# Reshaping an antibody interface with ribosomal protein bL21

The starting design is an antibody Fv modelled against the β-strands of bacterial large ribosomal subunit protein bL21.

Target: MYAIVETGGMQFKVFPRHIIRVPKLDVEEGKRINLEKVLLLQDGKKTLIGSPEVKGAKVIAEVLSHGKEGKVVVFKMKKRKNYRRKRGHRQSYTDLLIKEVLGPKKT

Starting design: VH: QVQLVESGPEMRKPGESLKISCKTSGYNFDDFWIAWVRQLPGKGLQWMGIIYAREDFIRYHPSVQGHVTMSTDSSLTTAYLQWSSLKASDTGIYYCARDGDDDSDHDGFGSWGQGTLVTVSS VL: DIQLTQSPDSLAVSLGERATINCKSSQSLLNSDSGKNDLAWYQHKSGQPPKLLFFWGSKRASGVSDRFSGSGSGTDFTLTIDNLQAEDVALYYCQHVFVLPYNFGQGTKLEIK

Backbone model:
Amino acid sequence: MYAIVETGGMQFKVFPRHIIRVPKLDVEEGKRINLEKVLLLQDGKKTLIGSPEVKGAKVIAEVLSHGKEGKVVVFKMKKRKNYRRKRGHRQSYTDLLIKEVLGPKKT
Amino acid sequence: QVQLVESGPEMRKPGESLKISCKTSGYNFDDFWIAWVRQLPGKGLQWMGIIYAREDFIRYHPSVQGHVTMSTDSSLTTAYLQWSSLKASDTGIYYCARDGDDDSDHDGFGSWGQGTLVTVSS
Amino acid sequence: DIQLTQSPDSLAVSLGERATINCKSSQSLLNSDSGKNDLAWYQHKSGQPPKLLFFWGSKRASGVSDRFSGSGSGTDFTLTIDNLQAEDVALYYCQHVFVLPYNFGQGTKLEIK
Repeated sequence: MYAIVETGGMQFKVFPRHIIRVPKLDVEEGKRINLEKVLLLQDGKKTLIGSPEVKGAKVIAEVLSHGKEGKVVVFKMKKRKNYRRKRGHRQSYTDLLIKEVLGPKKT
Repeated sequence: QVQLVESGPEMRKPGESLKISCKTSGYNFDDFWIAWVRQLPGKGLQWMGIIYAREDFIRYHPSVQGHVTMSTDSSLTTAYLQWSSLKASDTGIYYCARDGDDDSDHDGFGSWGQGTLVTVSS
Repeated sequence: DIQLTQSPDSLAVSLGERATINCKSSQSLLNSDSGKNDLAWYQHKSGQPPKLLFFWGSKRASGVSDRFSGSGSGTDFTLTIDNLQAEDVALYYCQHVFVLPYNFGQGTKLEIK
């Protein structure tokens, strides 16, 4: 079973026991969260496709850690000028352990 | 038939290094977590940490962080536990375990190695 | 970190009688959305590796006698062994698998009275 979730304006394919790195969430390490923006859910037999979300589906995760991605310094030298792509901004991230992928409950 | 076979008993002196192994078979090594669990003399079971080769992820229990190192070799389907400098207080039985069981996908430990006795004395 | 406290630390029970072991968690282990409790029970006999008895609090693992039962939810869990047999002499542990680290309880020693 897997799902496609949206968080931080990005989409992620998630499976139980997997770790995904998402844009930083304001949640303490060691806490559980729900990812409720489920765009697609595959249960091995059928695919549920959201319009735009699969209502009632959710993904339960544990917040493992937070951090910032390392700077990427790419030197591009041009004939007449020293063009250097030095950027001081780093993307903050959260590592999530996917615990459960839950489909909609039947009534 | 899921199997976890640990390396044999070890005797060492304090300050010596040691690496013990947990050879797995009967399942896809990268799909499951391997935990290390120890029992020191007169104590209960202690979860030491867990490793997941697929994501190159390790988490140690705070009580052993910095004292042991966990690693895997997916080509050999083997997990390792090692010490750079053993202490007499490391004497005990060390188990590897895989999460889940054959019937369901849960986070409990359904498959275990036979245990490795580690004895550290002068 | 979540701590588990078992009670009693040891007990002696006559053959054929009922043994009851309790486990209390410092935090709820219930996933309210799924209804599953992230608690497992293990039997550890001398000279053998631990054996999984229950997961999700009350779900029996494969090959476990129906004389054993797991119950409870949230913070309070119980392992019950009916019609106690000599082969049930062991140490018994609860373990949570809610959030890392996955700590065990301190263990309960079960003996024949």

All structures and outcomes here are computed predictions, not measurements. Numbering is sequential along each chain; H: and L: mark the antibody's heavy and light chains, and unprefixed residues belong to the target.

The heavy chain covers hydrophobic I19, L64 and L97 and pairs aspartates with R17. The light chain meets a charged surface including R32, K58, K99 and E100. Each candidate carries replacements made in the parent, the best design so far.

## Around R17, H18 and I19

H:D31Q/L:N31D changes an aspartate that grazes R17 and an asparagine hydrogen-bonded to R32. With both in place, predicted binding falls sharply. The complex cannot be modelled reliably, so no contacts explain the loss.

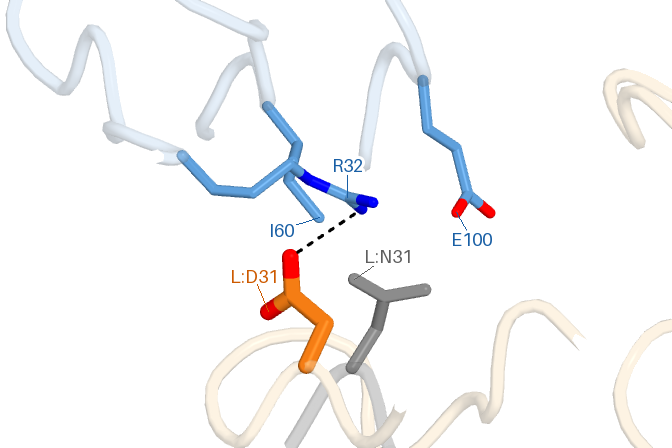
L:N31D beside R32, I60 and E100, with the old side chain gray, the new one orange and target residues blue. Each close-up shows one of several predicted models, with close polar atoms joined by dashes; some don't hold up in repeat predictions, and the text doesn't count them.

H:E55F/H:H106R replaces a glutamate lying against I19 and a histidine whose backbone bonds to R17. If tested, this candidate should come out ahead, and it becomes the parent. H:F55 spreads across I19, I20 and R21, while H:R106 keeps the backbone bond. A ring plausibly suits this largely nonpolar patch better than a carboxylate, though either replacement could contribute.

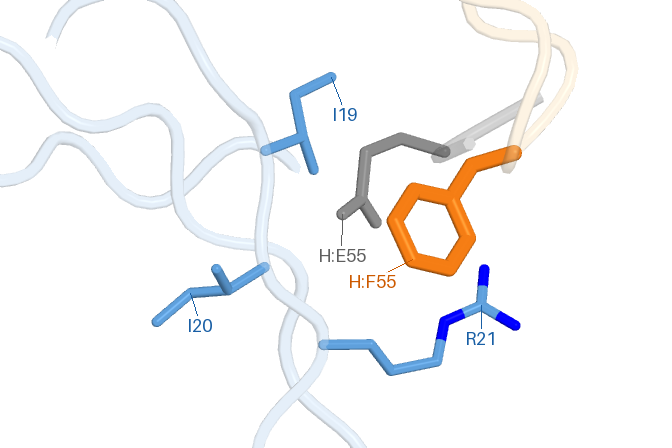
H:E55F near I19, I20 and R21, with the old binder laid onto the new pose.

H:F55V/H:F57R removes that ring and another resting on I19 and L64. The pair leaves the predicted hold far looser than the parent's. No reliable pose emerges, but shrinking one side chain and charging the other probably strips cover from the hydrophobic patch.

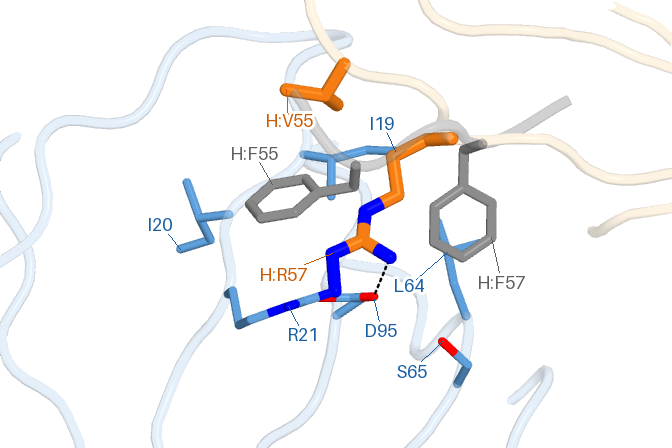
H:F55V/H:F57R with I19, I20, R21 and L64.

## The E100 edge and the heavy-chain loops

L:N31R/L:S34W alters an asparagine now bonded to E100 and a serine brushing E100 and L102. With these larger residues, modelled binding drops. L:W34 reaches M1 and the V101 backbone, but L:R31 only skims K99 and E100. The new contacts may not repay the lost hydrogen bond.

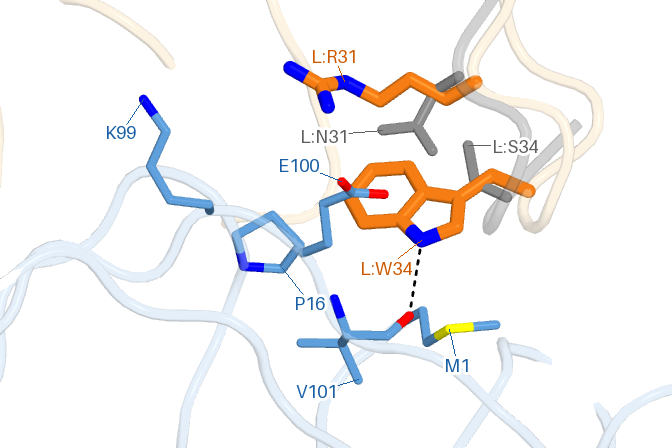
L:N31R/L:S34W near M1, K99, E100 and V101, with the old binder laid onto the new pose.

H:F55D/H:D107E/L:D33I changes the ring on I19–R21, an aspartate paired with R17, and another that pairs with R32 and touches I60. In a test, it should finish far behind the parent. Its placement is uncertain; losing both aromatic packing and a light-chain salt bridge is a plausible cause.

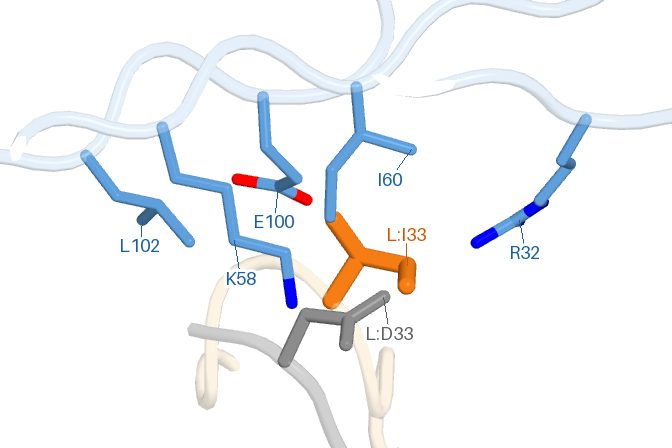
L:D33I among R32, K58 and I60, with the variant laid onto the earlier design's pose.

H:Y52F/H:R106H alters a tyrosine that touches H18 and I19 and bonds to the I19 backbone, plus the arginine whose backbone bonds to R17. The expected grip loosens. H:F52 retains only I19 packing, and H:H106 scarcely reaches R17. Phenylalanine lacks tyrosine's hydroxyl, but either lost bond could matter.

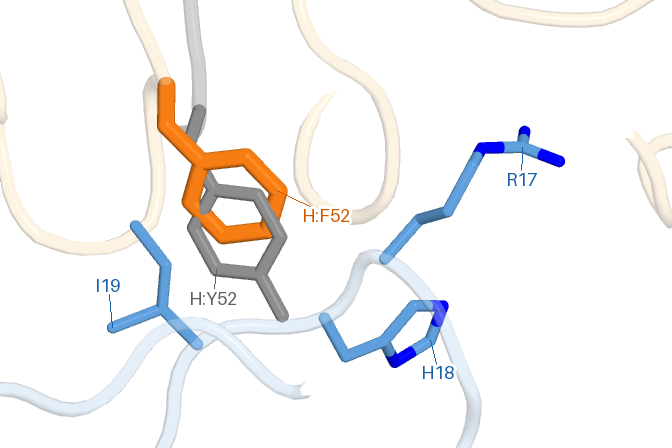
H:Y52F beside R17, H18 and I19.

H:D31Y/H:F55K replaces an aspartate whose backbone bonds to H18, along with the ring on I19–R21. With this pair, computed binding declines. H:Y31 leans on H18, but H:K55 finds no lasting partner, perhaps because its charge suits neither the isoleucines nor R21.

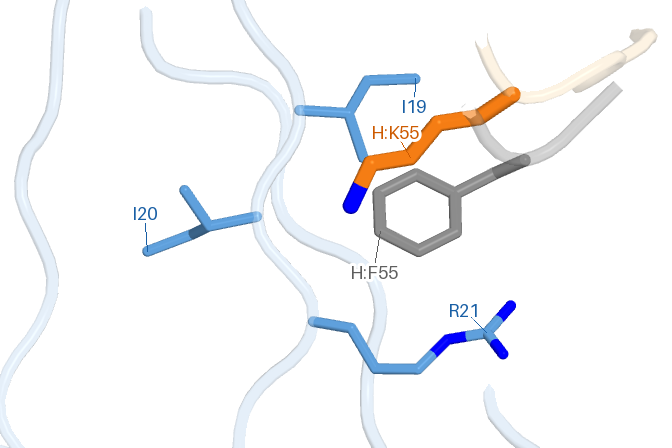
H:F55K near I19, I20 and R21.

H:F55M/L:N31T exchanges the same ring and the asparagine bonded to E100. If tested, it should trail the parent. Methionine keeps I19 and R21 but misses I20, while threonine bonds to R32. A flexible chain may cover this patch less well than a broad ring.

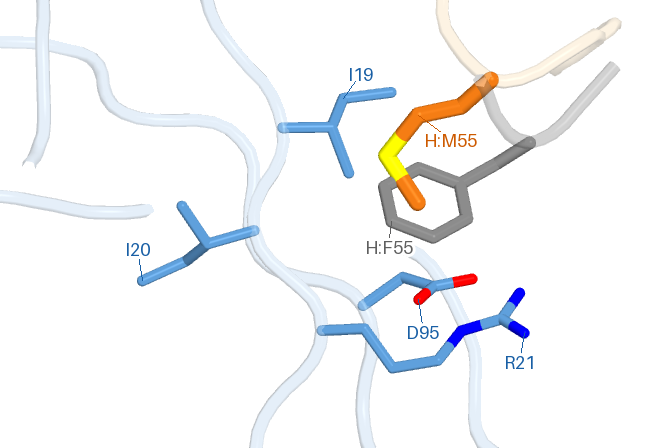
H:F55M with I19, I20, R21 and D95.

## R32 and the I19–L97 patch

L:S32K/L:F98W changes two residues without stable target contacts in the parent. It leaves the predicted hold tighter, and both replacements carry forward. L:W98 lies against R32 and bonds to it through its own backbone, while L:K32 remains unengaged. Tryptophan's broad face suits arginine, a likely but unisolated source of the gain.

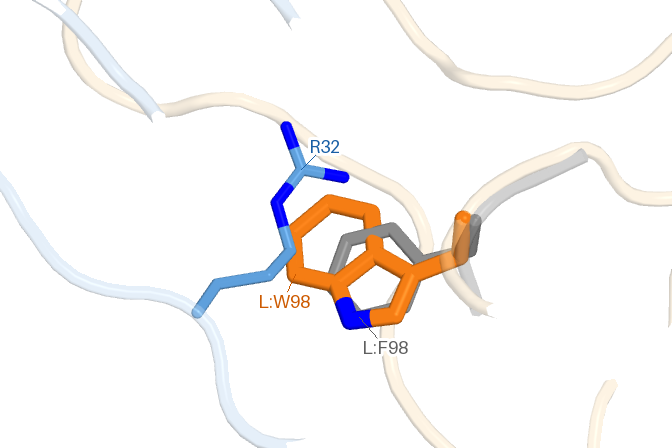
L:F98W beside R32.

H:W33I/L:N31D/L:V99K replaces a tryptophan covering I19 and L97 and bonded to the R17 backbone, an asparagine bonded to R32 and E100, and a valine against E62. With all three, predicted binding rises, giving a new parent. H:I33 keeps both hydrophobic contacts, L:D31 forms a salt bridge with R32 and touches I60, and L:K99 meets G30. The bridge may help, although L:N31D also appears in the much poorer first candidate, so context seems to matter.

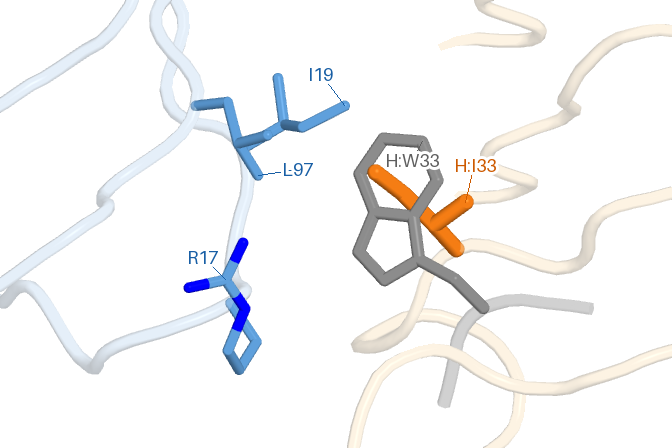
H:W33I with R17, I19 and L97.

H:I33F/L:K36R changes that isoleucine on I19 and L97 and a lysine paired with E100. This candidate should test behind the parent. Both new residues keep the same partners, so their contacts do not explain the decline, though L:D38 now sits near the similarly negative E100.

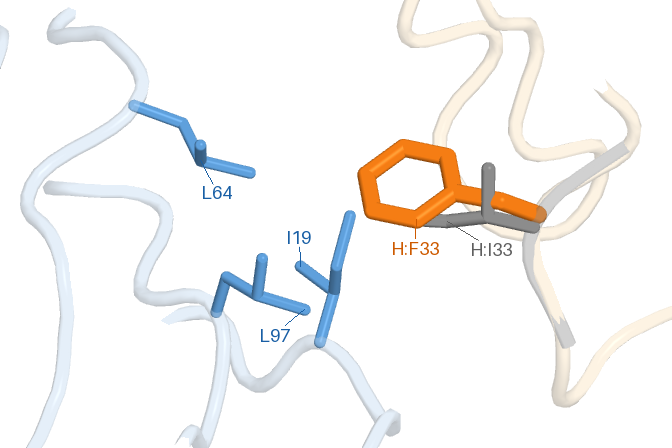
H:I33F among I19, L64 and L97.

## Charged and polar contacts across both chains

H:R106E/L:D38R/L:L100N alters an arginine now just grazing R17, an aspartate paired with R32, and a leucine whose backbone bonds to E62. The modelled hold becomes much looser. H:E106 and L:N100 make backbone bonds to R17 and E62, respectively. L:R38 pairs with E100 but brings positive charge close to R32, a repulsion that may outweigh the new bridge.

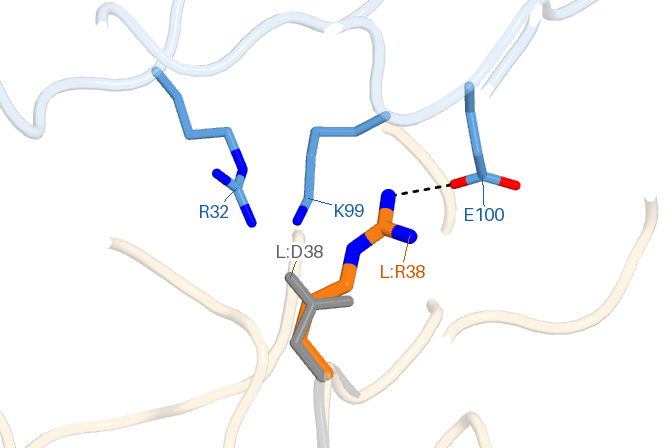
L:D38R near R32, K99 and E100.

H:D31S/H:R59Y replaces an aspartate contacting H18 and an arginine that pairs with E29 and bonds to the L64 backbone. With these in place, predicted binding stays about level, and the parent is retained. H:S31 keeps a backbone bond to H18, while H:Y59 disengages. New packing by H:F57 on I19 and L:L100 on L64 may compensate.

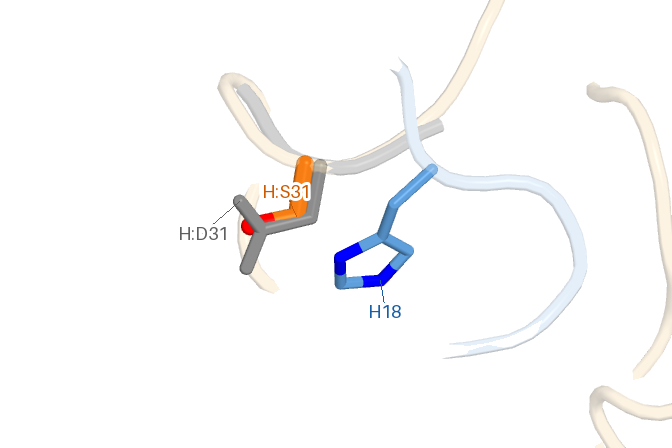
H:D31S beside H18.

H:N28T/L:D31N/L:K99V changes an asparagine with no lasting contact, the aspartate on R32 and I60, and the lysine against G30. If tested, it should come out roughly even with the parent, which stays. H:T28 remains unengaged, L:N31 bonds to E100, and L:V99 touches R32 and E62, possibly offsetting the lost salt bridge.

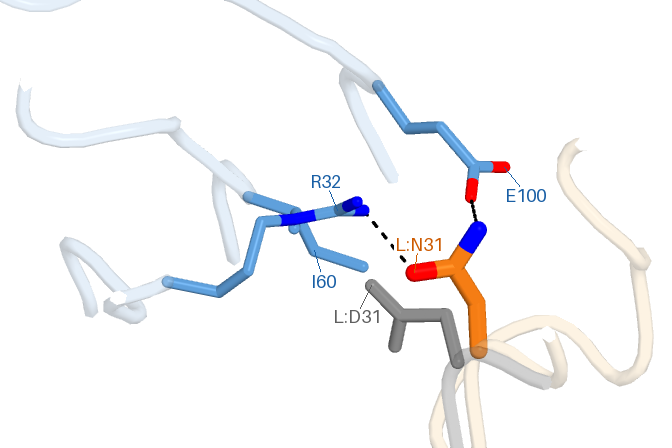
L:D31N with R32, I60 and E100.

L:D31Q/L:K99V again replaces the aspartate on R32 and I60 and the lysine on G30. It leaves the expected hold tighter and is kept. L:Q31 rests against I60, and L:V99 against E62. The previous candidate shares the valine without gaining, which points to glutamine and perhaps its longer reach, although H:N28T also differs between them.

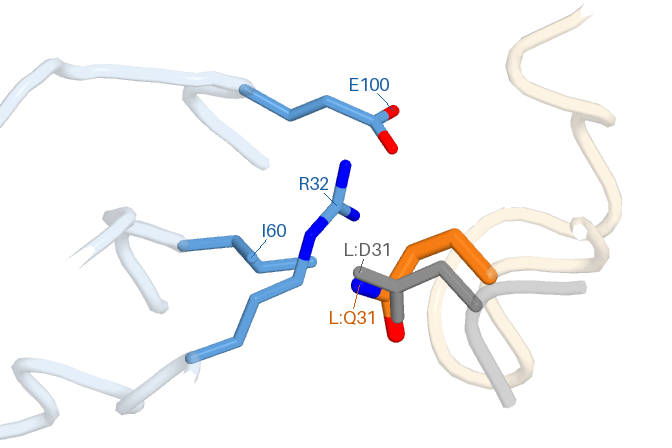
L:D31Q with R32, I60 and E100.

## The whole interface

The best design overall carries H:W33I/H:E55F/H:H106R/L:N31Q/L:S32K/L:F98W. It has a confidently modelled interface and is predicted to bind far better than the start.

Final design: VH: QVQLVESGPEMRKPGESLKISCKTSGYNFDDFIIAWVRQLPGKGLQWMGIIYARFDFIRYHPSVQGHVTMSTDSSLTTAYLQWSSLKASDTGIYYCARDGDDDSDRDGFGSWGQGTLVTVSS VL: DIQLTQSPDSLAVSLGERATINCKSSQSLLQKDSGKNDLAWYQHKSGQPPKLLFFWGSKRASGVSDRFSGSGSGTDFTLTIDNLQAEDVALYYCQHVWVLPYNFGQGTKLEIK

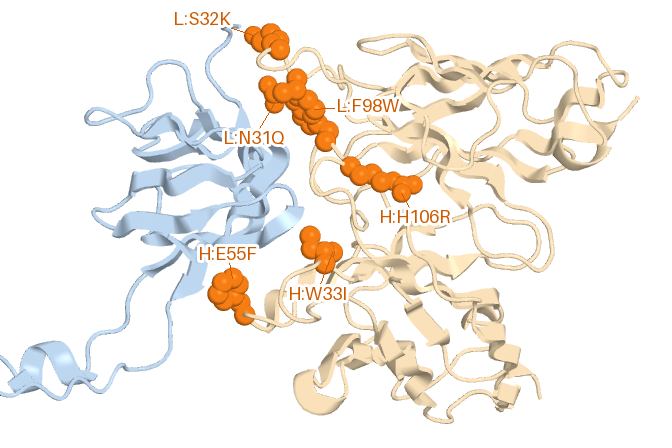
The final complex, with the target pale blue, the binder pale orange and side chains that differ from the start as orange spheres.

Because replacements come in groups, individual preferences are inferences. On the heavy chain, the predictions favor hydrophobic cover around I19: phenylalanine at H:55, isoleucine at H:33, and H:F57 against L64. They also favor keeping the hydroxyl of H:Y52 and backbone bonds from the third heavy-chain loop to R17.

On the light chain, they favor tryptophan at L:98 against R32, glutamine at L:31 against I60, and complementary charges: L:D33 with K58, L:K36 with E100, and L:D38 with R32. They argue against small or charged residues at H:55, arginine at H:57, and positive charge at L:38 beside R32.